# A nanobody against the helical face of PqqC

The starting design is a 122-residue nanobody that sits mainly along the N-terminal helix of its target, the bacterial pyrroloquinoline quinone biosynthesis protein PqqC.

Target sequence: MANTELLARIDAAIAEKSLLKHPFYQGWQAGKLSREALQLYAAQYYRHVEAFPKHLRVLAARTEGPLQGLIRENLAEEENLEGSHPKLWRDFAAAVGVGEDDITCCPALPGTQAVVQTFREICGDRPVAEAVAALYAYEAQVPEIATTKIDGLKNFYGVTQSEGLAYFTVHEEADKAHRAAWRGWLEEHADGNEEEILATTNEVLDALWGALDAVHCEKQEVRM

Starting nanobody: EVQLQASGGGFVQPGGSLRLSCAASGSTFSVFVIGWFRQAPGKEREFVSAILTFGSDISYYADSVKGRFTISRDNSKNTVYLQMNSLRAEDTATYYCAPVKPGKRASEYDYWGQGTQVTVSS

In silico complex, binder last:
Amino acid sequence: MANTELLARIDAAIAEKSLLKHPFYQGWQAGKLSREALQLYAAQYYRHVEAFPKHLRVLAARTEGPLQGLIRENLAEEENLEGSHPKLWRDFAAAVGVGEDDITCCPALPGTQAVVQTFREICGDRPVAEAVAALYAYEAQVPEIATTKIDGLKNFYGVTQSEGLAYFTVHEEADKAHRAAWRGWLEEHADGNEEEILATTNEVLDALWGALDAVHCEKQEVRM
Amino acid sequence: EVQLQASGGGFVQPGGSLRLSCAASGSTFSVFVIGWFRQAPGKEREFVSAILTFGSDISYYADSVKGRFTISRDNSKNTVYLQMNSLRAEDTATYYCAPVKPGKRASEYDYWGQGTQVTVSS
């Protein structure tokens, strides 16, 4: 039995809390994000990038059959032999002036900690349909976000070399396949409490917004 | 708050066709998924179809209408259409369009204006 109305509701939640509506990405898109905000983002968001394969690994360990296969395929892409995604992020960070020491010495902001913990709890402890909805809510947005980031970096921030853009070019394509896989599974196999699935979807969207709030607010202090 | 107005209903014989329109007024660009719903007398309102109003052409159909109904949009006119083909008696209902709300199933929606009556009779 298809879960078509549930999918329409999940997509409505994602659209209402689209990350591209956040002032941080609006500033990136318009070239109005300060270099300091971009650098802080590169250092802070690395923690989410580094943790994401770990979340997939934990979820894979508690699933089986076709779903485990989908999770393992996503995990294998994240650990691609030509460059792991955390490595590709560090190449981006270097391109905007953030070195390894800056990443490791910079304490995690509460919003950064919250997004990492939210995915950890969902993937580790929540019903599987909620975990897949959370992964979908994030990865469904990534291709368009990646395009926006590439354009902004090239047009406004002087990042034109392939090494500094590789994280985003890989995700621009790869996450189209990932979102299709999660969506197909949710449509065909999602079961359980739809209200809880939508609540978890909103929880992840709020956590992702909170991570952007933390980086945006830290660098948007107004002199009065 | 967006206002959505359904229109285009009427009387039709079984096997016939109708096209419904959902025209938006007010602040329409805050609505990203528009749905069609229907309510027959004495029954709960049920989901029929939905469409994203931007980006990719992603559409949703209830099993009872798949292959017979087609949803589409014309963003230059702020309008969503429901082309209903191969109509059956059980499609007789008042049809409504409304934003898809993540927190509510079709049976839990309040009205947003008048619906449009579709009557399929032999």
């Amino acid at each position: 039995m298809a879960n078509t109305e549930l999918l329409a509701r999940i997509d409505a939640a994602i659209a209402e809390k689209s990350l591209l509506k956040h002032p941080f990405y609006q500033g990136w898109q318009a070239g109005k994000l300060s270099r300091e905000a971009l650098q802080l983002y590169a250092a802070q968001y690395y923690r989410h990038v580094e943790a994401f394969p770990k979340h997939l690994r934990v979820l894979a360990a508690r699933t089986e059959g076709p779903l485990q296969g989908l999770i393992r395929e996503n995990l294998a892409e994240e650990e691609n032999l030509e460059g792991s995604h955390p490595k590709l992020w560090r190449d981006f960070a270097a391109a905007v002036g953030v070195g390894e020491d800056d990443i490791t010495c910079c304490p995690a902001l509460p919003g950064t900690q919250a997004v990492v913990q939210t995915f950890r709890e969902i993937c580790g402890d929540r019903p599987v349909a909620e975990a897949v909805a959370a992964l979908y809510a994030y990865e469904a947005q990534v291709p368009e976000i990646a395009t926006t980031k590439i354009d902004g970096l090239k047009n406004f921030y002087g990042v034109t070399q392939s090494e500094g853009l590789a994280y985003f070019t890989v995700h621009e394509e790869a996450d189209k396949a990932h979102r299709a896989a999660w969506r197909g599974w949710l449509e065909e196999h999602a079961d359980g409490n739809e209200e809880e699935i939508l609540a978890t979807t909103n929880e992840v969207l709020d956590a992702l917004w909170g991570a952007l709030d933390a980086v945006h607010c830290e660098k948007q202090e107004v002199r009065m | 708050e967006v206002q959505l107005q359904a229109s285009g209903g009427g009387f039709v014989q079984p096997g016939g066709s109708l096209r419904l329109s959902c025209a938006a007024s007010g602040s329409t660009f805050s609505v990203f998924v528009i749905g069609w719903f229907r309510q027959a007398p004495g029954k709960e309102r049920e989901f029929v179809s939905a469409i994203l109003t931007f980006g990719s052409d992603i559409s949703y159909y209830a099993d009872s209408v798949k292959g017979r109904f087609t949803i589409s949009r014309d963003n230059s006119k702020n309008t969503v259409y429901l082309q209903m083909n191969s109509l059956r008696a059980e499609d007789t209902a008042t049809y409504y369009c409304a934003p898809v709300k993540p927190g509510k199933r079709a049976s839990e929606y309040d009205y947003w204006g008048q619906g449009t009556q579709v009557t399929v009779s032999s």

The binder's CDR3 covers the target helix from Glu5 to Glu16, while CDR1 and CDR2 meet it around Ala15. The framework also takes part: binder Phe47 rests on target Thr4 and Glu5, and binder Tyr60 hydrogen-bonds to target Asp11 and Arg183.

Every structure and every effect on binding described here is a model's prediction, with nothing measured. Each variant is built on the best design so far, called the parent.

## CDR3 and its neighbours along the N-terminal helix

Q: Binder Val100, in CDR3, nestles against target Ala8, Arg9 and Ala12. What does V100T do?

A: Predicted affinity is much lower, and the parent stays. The variant cannot be placed reliably on the target. Threonine is about the size of valine, so the likely problem is a hydroxyl where the helix offers mostly nonpolar surface.

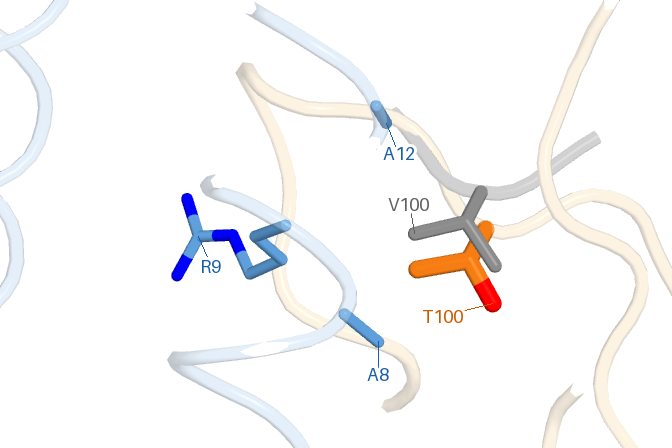
V100T beside target Ala8, Arg9 and Ala12, with the old side chain gray, the new one orange and target residues blue. Only one of the repeated predictions is pictured each time, with dashes for its possible hydrogen bonds; the text counts only contacts that most of the models share.

Q: Binder Phe54 lies against target Ala15, and binder Gly103 grazes target Arg9. How does F54L/G103T compare?

A: It performs about the same in silico and is not kept. Leu54 has no consistent partner, while the Thr103 backbone hydrogen-bonds to target Arg9. A loss and a gain may cancel, or neither may matter much.

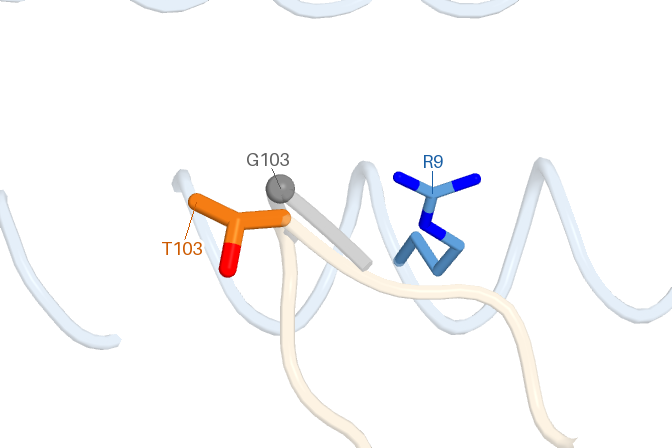
G103T beside target Arg9.

Q: Binder Pro102 touches target Ala12, Ala13 and Glu16, and its backbone hydrogen-bonds to target Arg9. What follows from P102I?

A: The variant underperforms badly in silico and is dropped. No trustworthy binding arrangement emerges. Proline's compact ring probably both fits the surface and holds the loop in shape.

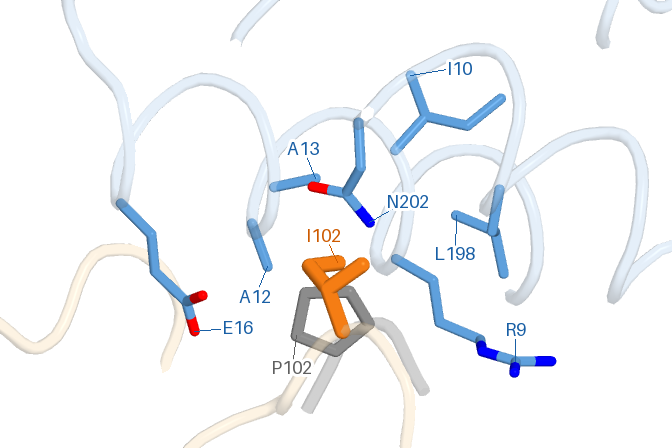
P102I, laid onto the parent's pose, near target Arg9, Ala12, Ala13 and Glu16.

Q: V100W puts a large aromatic where the binder's valine meets target Ala8, Arg9 and Ala12. What happens?

A: Predicted affinity is far lower, so valine remains. The model finds no convincing way to dock the variant. Tryptophan is probably too bulky for a position so close to the helix.

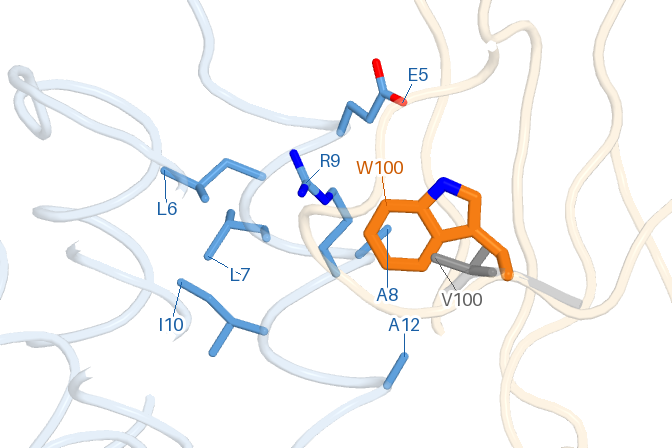
V100W, laid onto the parent's pose, near target Ala8, Arg9 and Ala12.

Q: Binder Arg105 sits near the similarly charged target Arg9, and the backbone of binder Ala106 hydrogen-bonds to target Glu5. How does R105P/A106S fare?

A: It outperforms the parent in silico and replaces it. Pro105 leans on target Arg9, and Ser106 adds a side-chain hydrogen bond to target Glu5 while keeping the backbone one. Binder Glu108 also no longer lies near target Glu195. Less repulsion and the extra bond could both help, but neither mutation is tested alone.

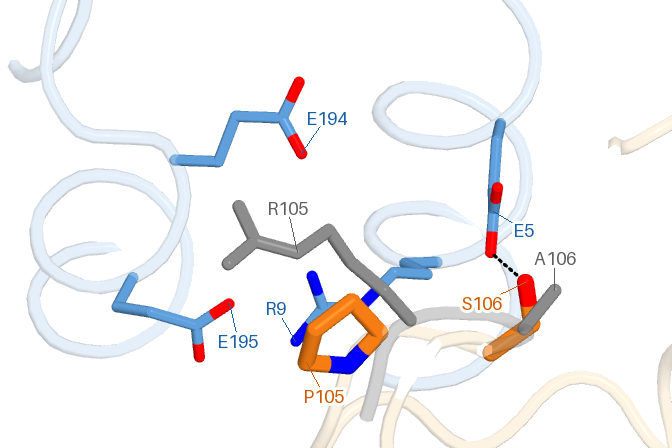
R105P/A106S with target Glu5, Arg9, Glu194 and Glu195.

Q: Binder Phe32, in CDR1, now contacts target Ala15, Glu16 and Lys21, while binder Val100 contacts target Ala8 and Arg9. What about F32I/V100T?

A: Predicted affinity is much lower, and the parent stands. The variant's placement is too uncertain to read contacts from. V100T was damaging alone and may explain this, so little can be concluded about Phe32.

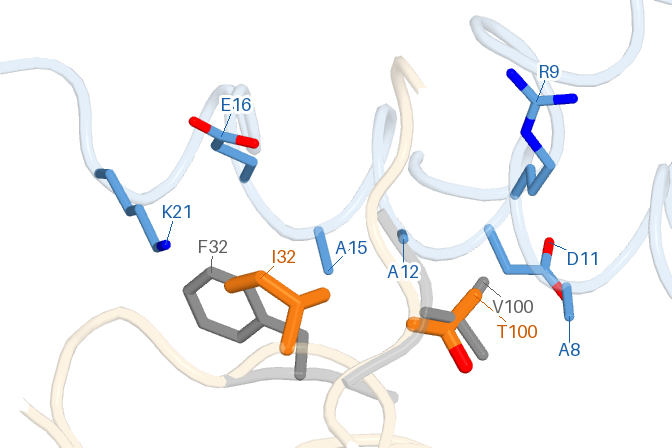
F32I/V100T with target Ala8, Arg9, Ala15, Glu16 and Lys21.

## CDR2 around target Asp11

Q: Binder Leu52 only brushes target Asp11, and binder Gly55 has no regular partner. What is the effect of L52N/G55F?

A: Predicted affinity is higher, and both mutations carry forward. Phe55 reaches target Ile14 and Ala140, while Asn52 remains at the edge of target Asp11. The gain could come from the new nonpolar contact or from a more polar neighbour for the aspartate.

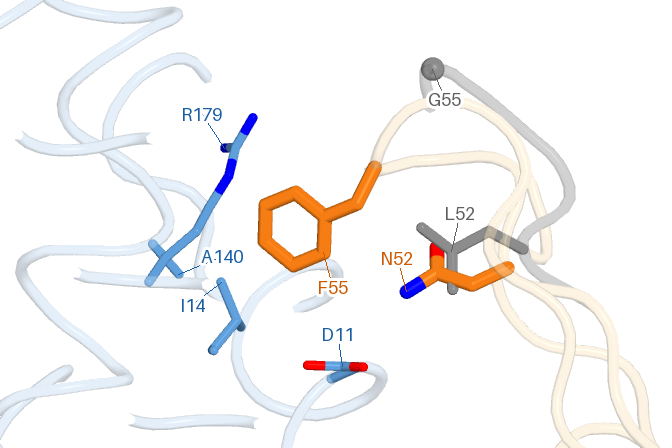
L52N/G55F, with the old binder laid onto the new pose, near target Asp11, Ile14, Ala140 and Arg179.

Q: Binder Asn52 makes only glancing contact with target Asp11. What does a positive charge, N52R, do here?

A: The variant underperforms by a wide margin in silico, so asparagine stays. Arg52 forms a salt bridge with target Asp11 and a hydrogen bond with target Tyr136, but it also approaches target Arg179. That repulsion, or the cost of fitting a long side chain, may outweigh the new bonds.

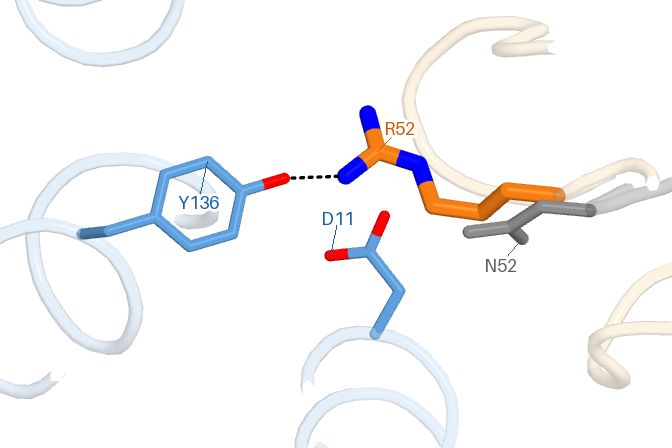
N52R with target Asp11 and Tyr136.

## The loops facing target Arg9, Asp11 and Arg183

Q: Binder Lys101, in CDR3, hardly reaches target Arg9. How does K101L compare?

A: K101L outperforms the parent in silico and is adopted. The Leu101 backbone hydrogen-bonds to target Arg9. Since that bond needs no particular side chain, the benefit may be indirect, through loop shape or less positive charge near the arginine.

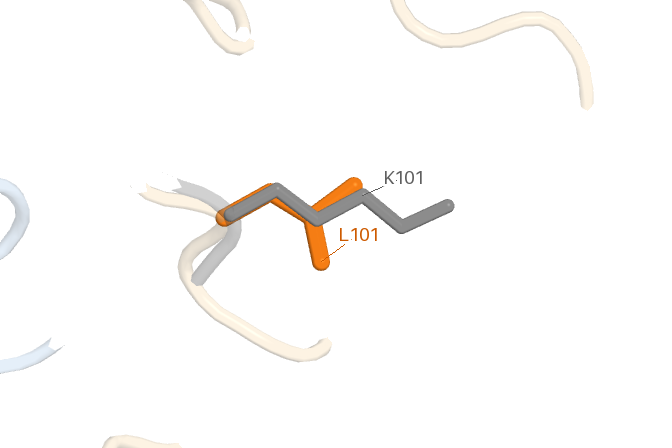
K101L, with no target residue close enough to be drawn.

Q: Binder Asn52 skims target Asp11, while binder Pro102 covers target Ala12 and Ala13 and bonds through its backbone to target Arg9. What comes of N52V/P102L?

A: Predicted affinity is far lower, and neither mutation is kept. Val52 presses against target Asp11. Leu102 keeps the backbone bond but exchanges target Ala12 for Asn202. Losing proline is a plausible cause, as with P102I, though a nonpolar group against the aspartate may add to the cost.

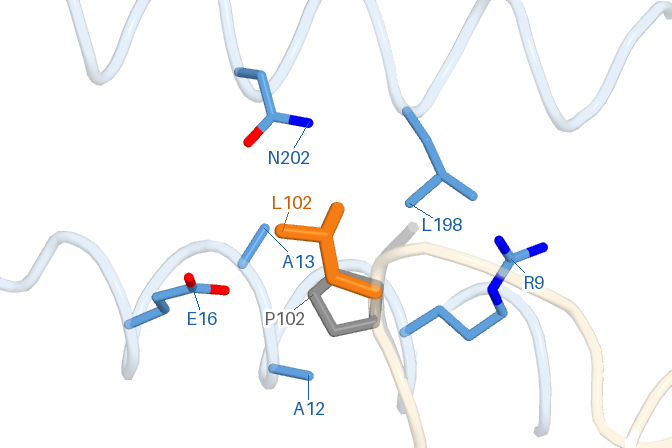
P102L near target Arg9, Ala12, Ala13 and Asn202.

Q: Binder Ile58, in CDR2, lies at the fringe of target Asp11 and Arg183. What does I58T change?

A: Predicted affinity is higher, making this the new parent. Thr58 settles against target Arg183, binder Asn52 now hydrogen-bonds to target Asp11, and binder Val33 gains contact with target Ala8 and Asp11. Some contacts disappear, including the backbone bond from binder Leu101. The smaller, polar side chain may let the binder seat better on this charged patch.

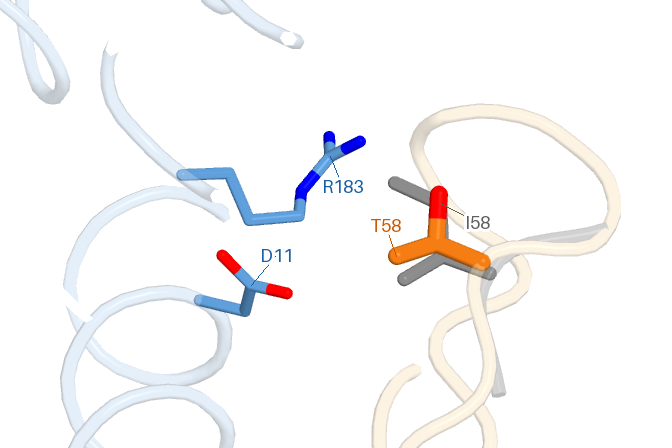
I58T with target Asp11 and Arg183.

Q: Binder Thr58 rests on target Arg183, and the backbone of binder Lys104 hydrogen-bonds to target Arg9. How does T58K/K104W fare?

A: In silico it underperforms severely and is set aside. No dependable complex is predicted, so contacts cannot explain the result. Lysine might repel target Arg183, or tryptophan might disturb CDR3.

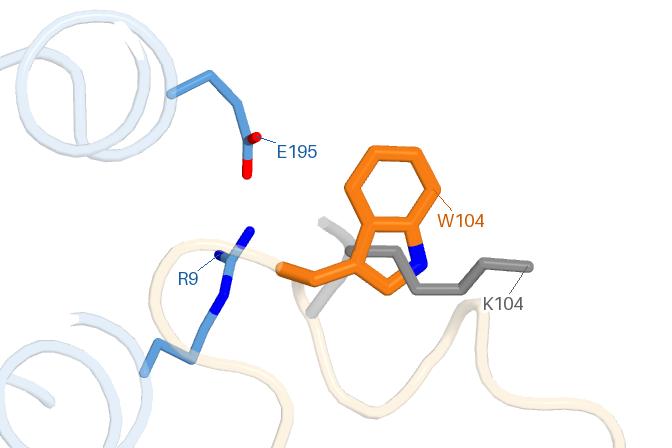
K104W, laid onto the parent's pose, with target Arg9 and Glu195.

Q: Binder Phe55 now lies against target Ala140 and Arg179. What happens on reverting it with F55G?

A: Predicted affinity is essentially unchanged, and the parent keeps Phe55. Gly55 merely grazes target Glu144. The ring therefore seems dispensable here. This hints that L52N drove the earlier gain, although the parent has changed since then.

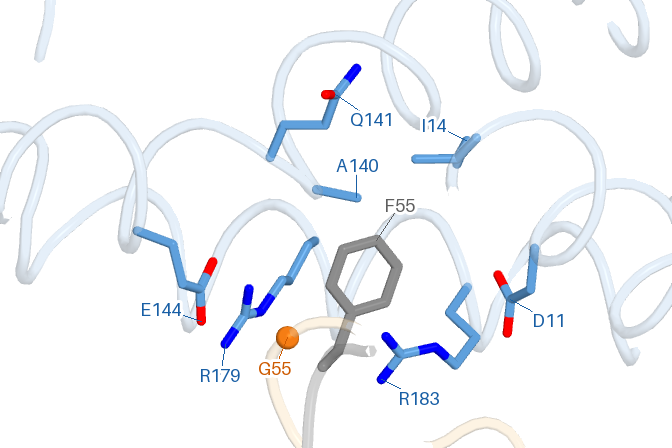
F55G near target Ala140, Glu144 and Arg179.

Q: Binder Lys104 bonds through its backbone to target Arg9, and binder Ser106 bonds through both backbone and side chain to target Glu5. What does K104E/S106Y do?

A: It underperforms heavily in silico, leaving the parent in place. Despite its opposite charge, Glu104 scarcely meets target Arg9, and Tyr106 lies on target Glu5 without hydrogen bonding. The lost bonds are the likely cause, though the two mutations cannot be separated.

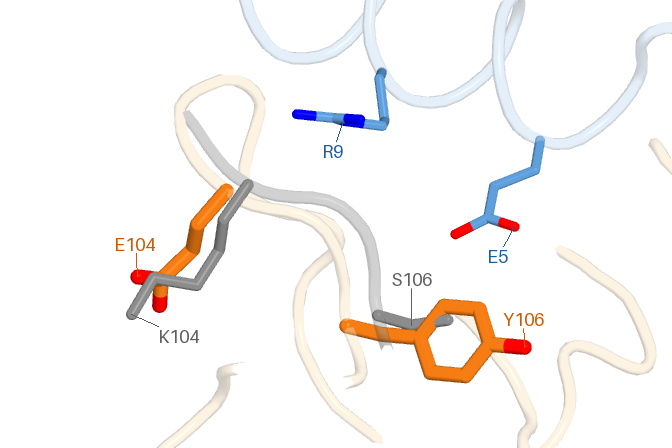
K104E/S106Y with target Glu5 and Arg9.

## The whole interface

The best design carries L52N/G55F/I58T/K101L/R105P/A106S. Its predicted affinity is far higher than that of the starting design, and its interface is modelled with confidence.

Final nanobody: EVQLQASGGGFVQPGGSLRLSCAASGSTFSVFVIGWFRQAPGKEREFVSAINTFFSDTSYYADSVKGRFTISRDNSKNTVYLQMNSLRAEDTATYYCAPVLPGKPSSEYDYWGQGTQVTVSS

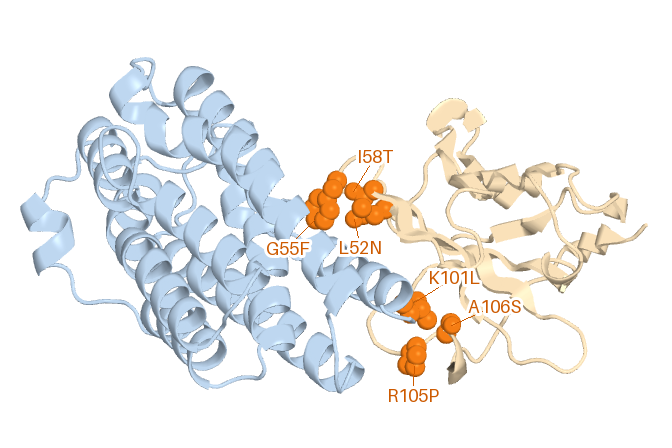
The final complex, with the target pale blue, the binder pale orange and side chains that differ from the start as orange spheres.

Along the target's alanine-rich helix, the predictions favor compact nonpolar side chains, namely binder Val100 and Pro102. Near target Arg9 and Glu5, they favor uncharged residues and backbone hydrogen bonds, with binder Leu101 and the Pro105/Ser106 pair. By target Asp11 and Arg183, they favor small polar residues, binder Thr58 and probably Asn52. Binder Phe47 and Tyr60 supply framework contacts in both the starting and final designs but are untested, and the rings at binder positions 54 and 55 appear optional.

The predictions disfavor a polar or bulky residue at binder position 100, replacing Pro102, and arginine at position 52, even when it makes a salt bridge. On the weaker evidence of paired mutations, they also argue against lysine at binder position 58 and against changes at 104 and 106 that give up hydrogen bonds.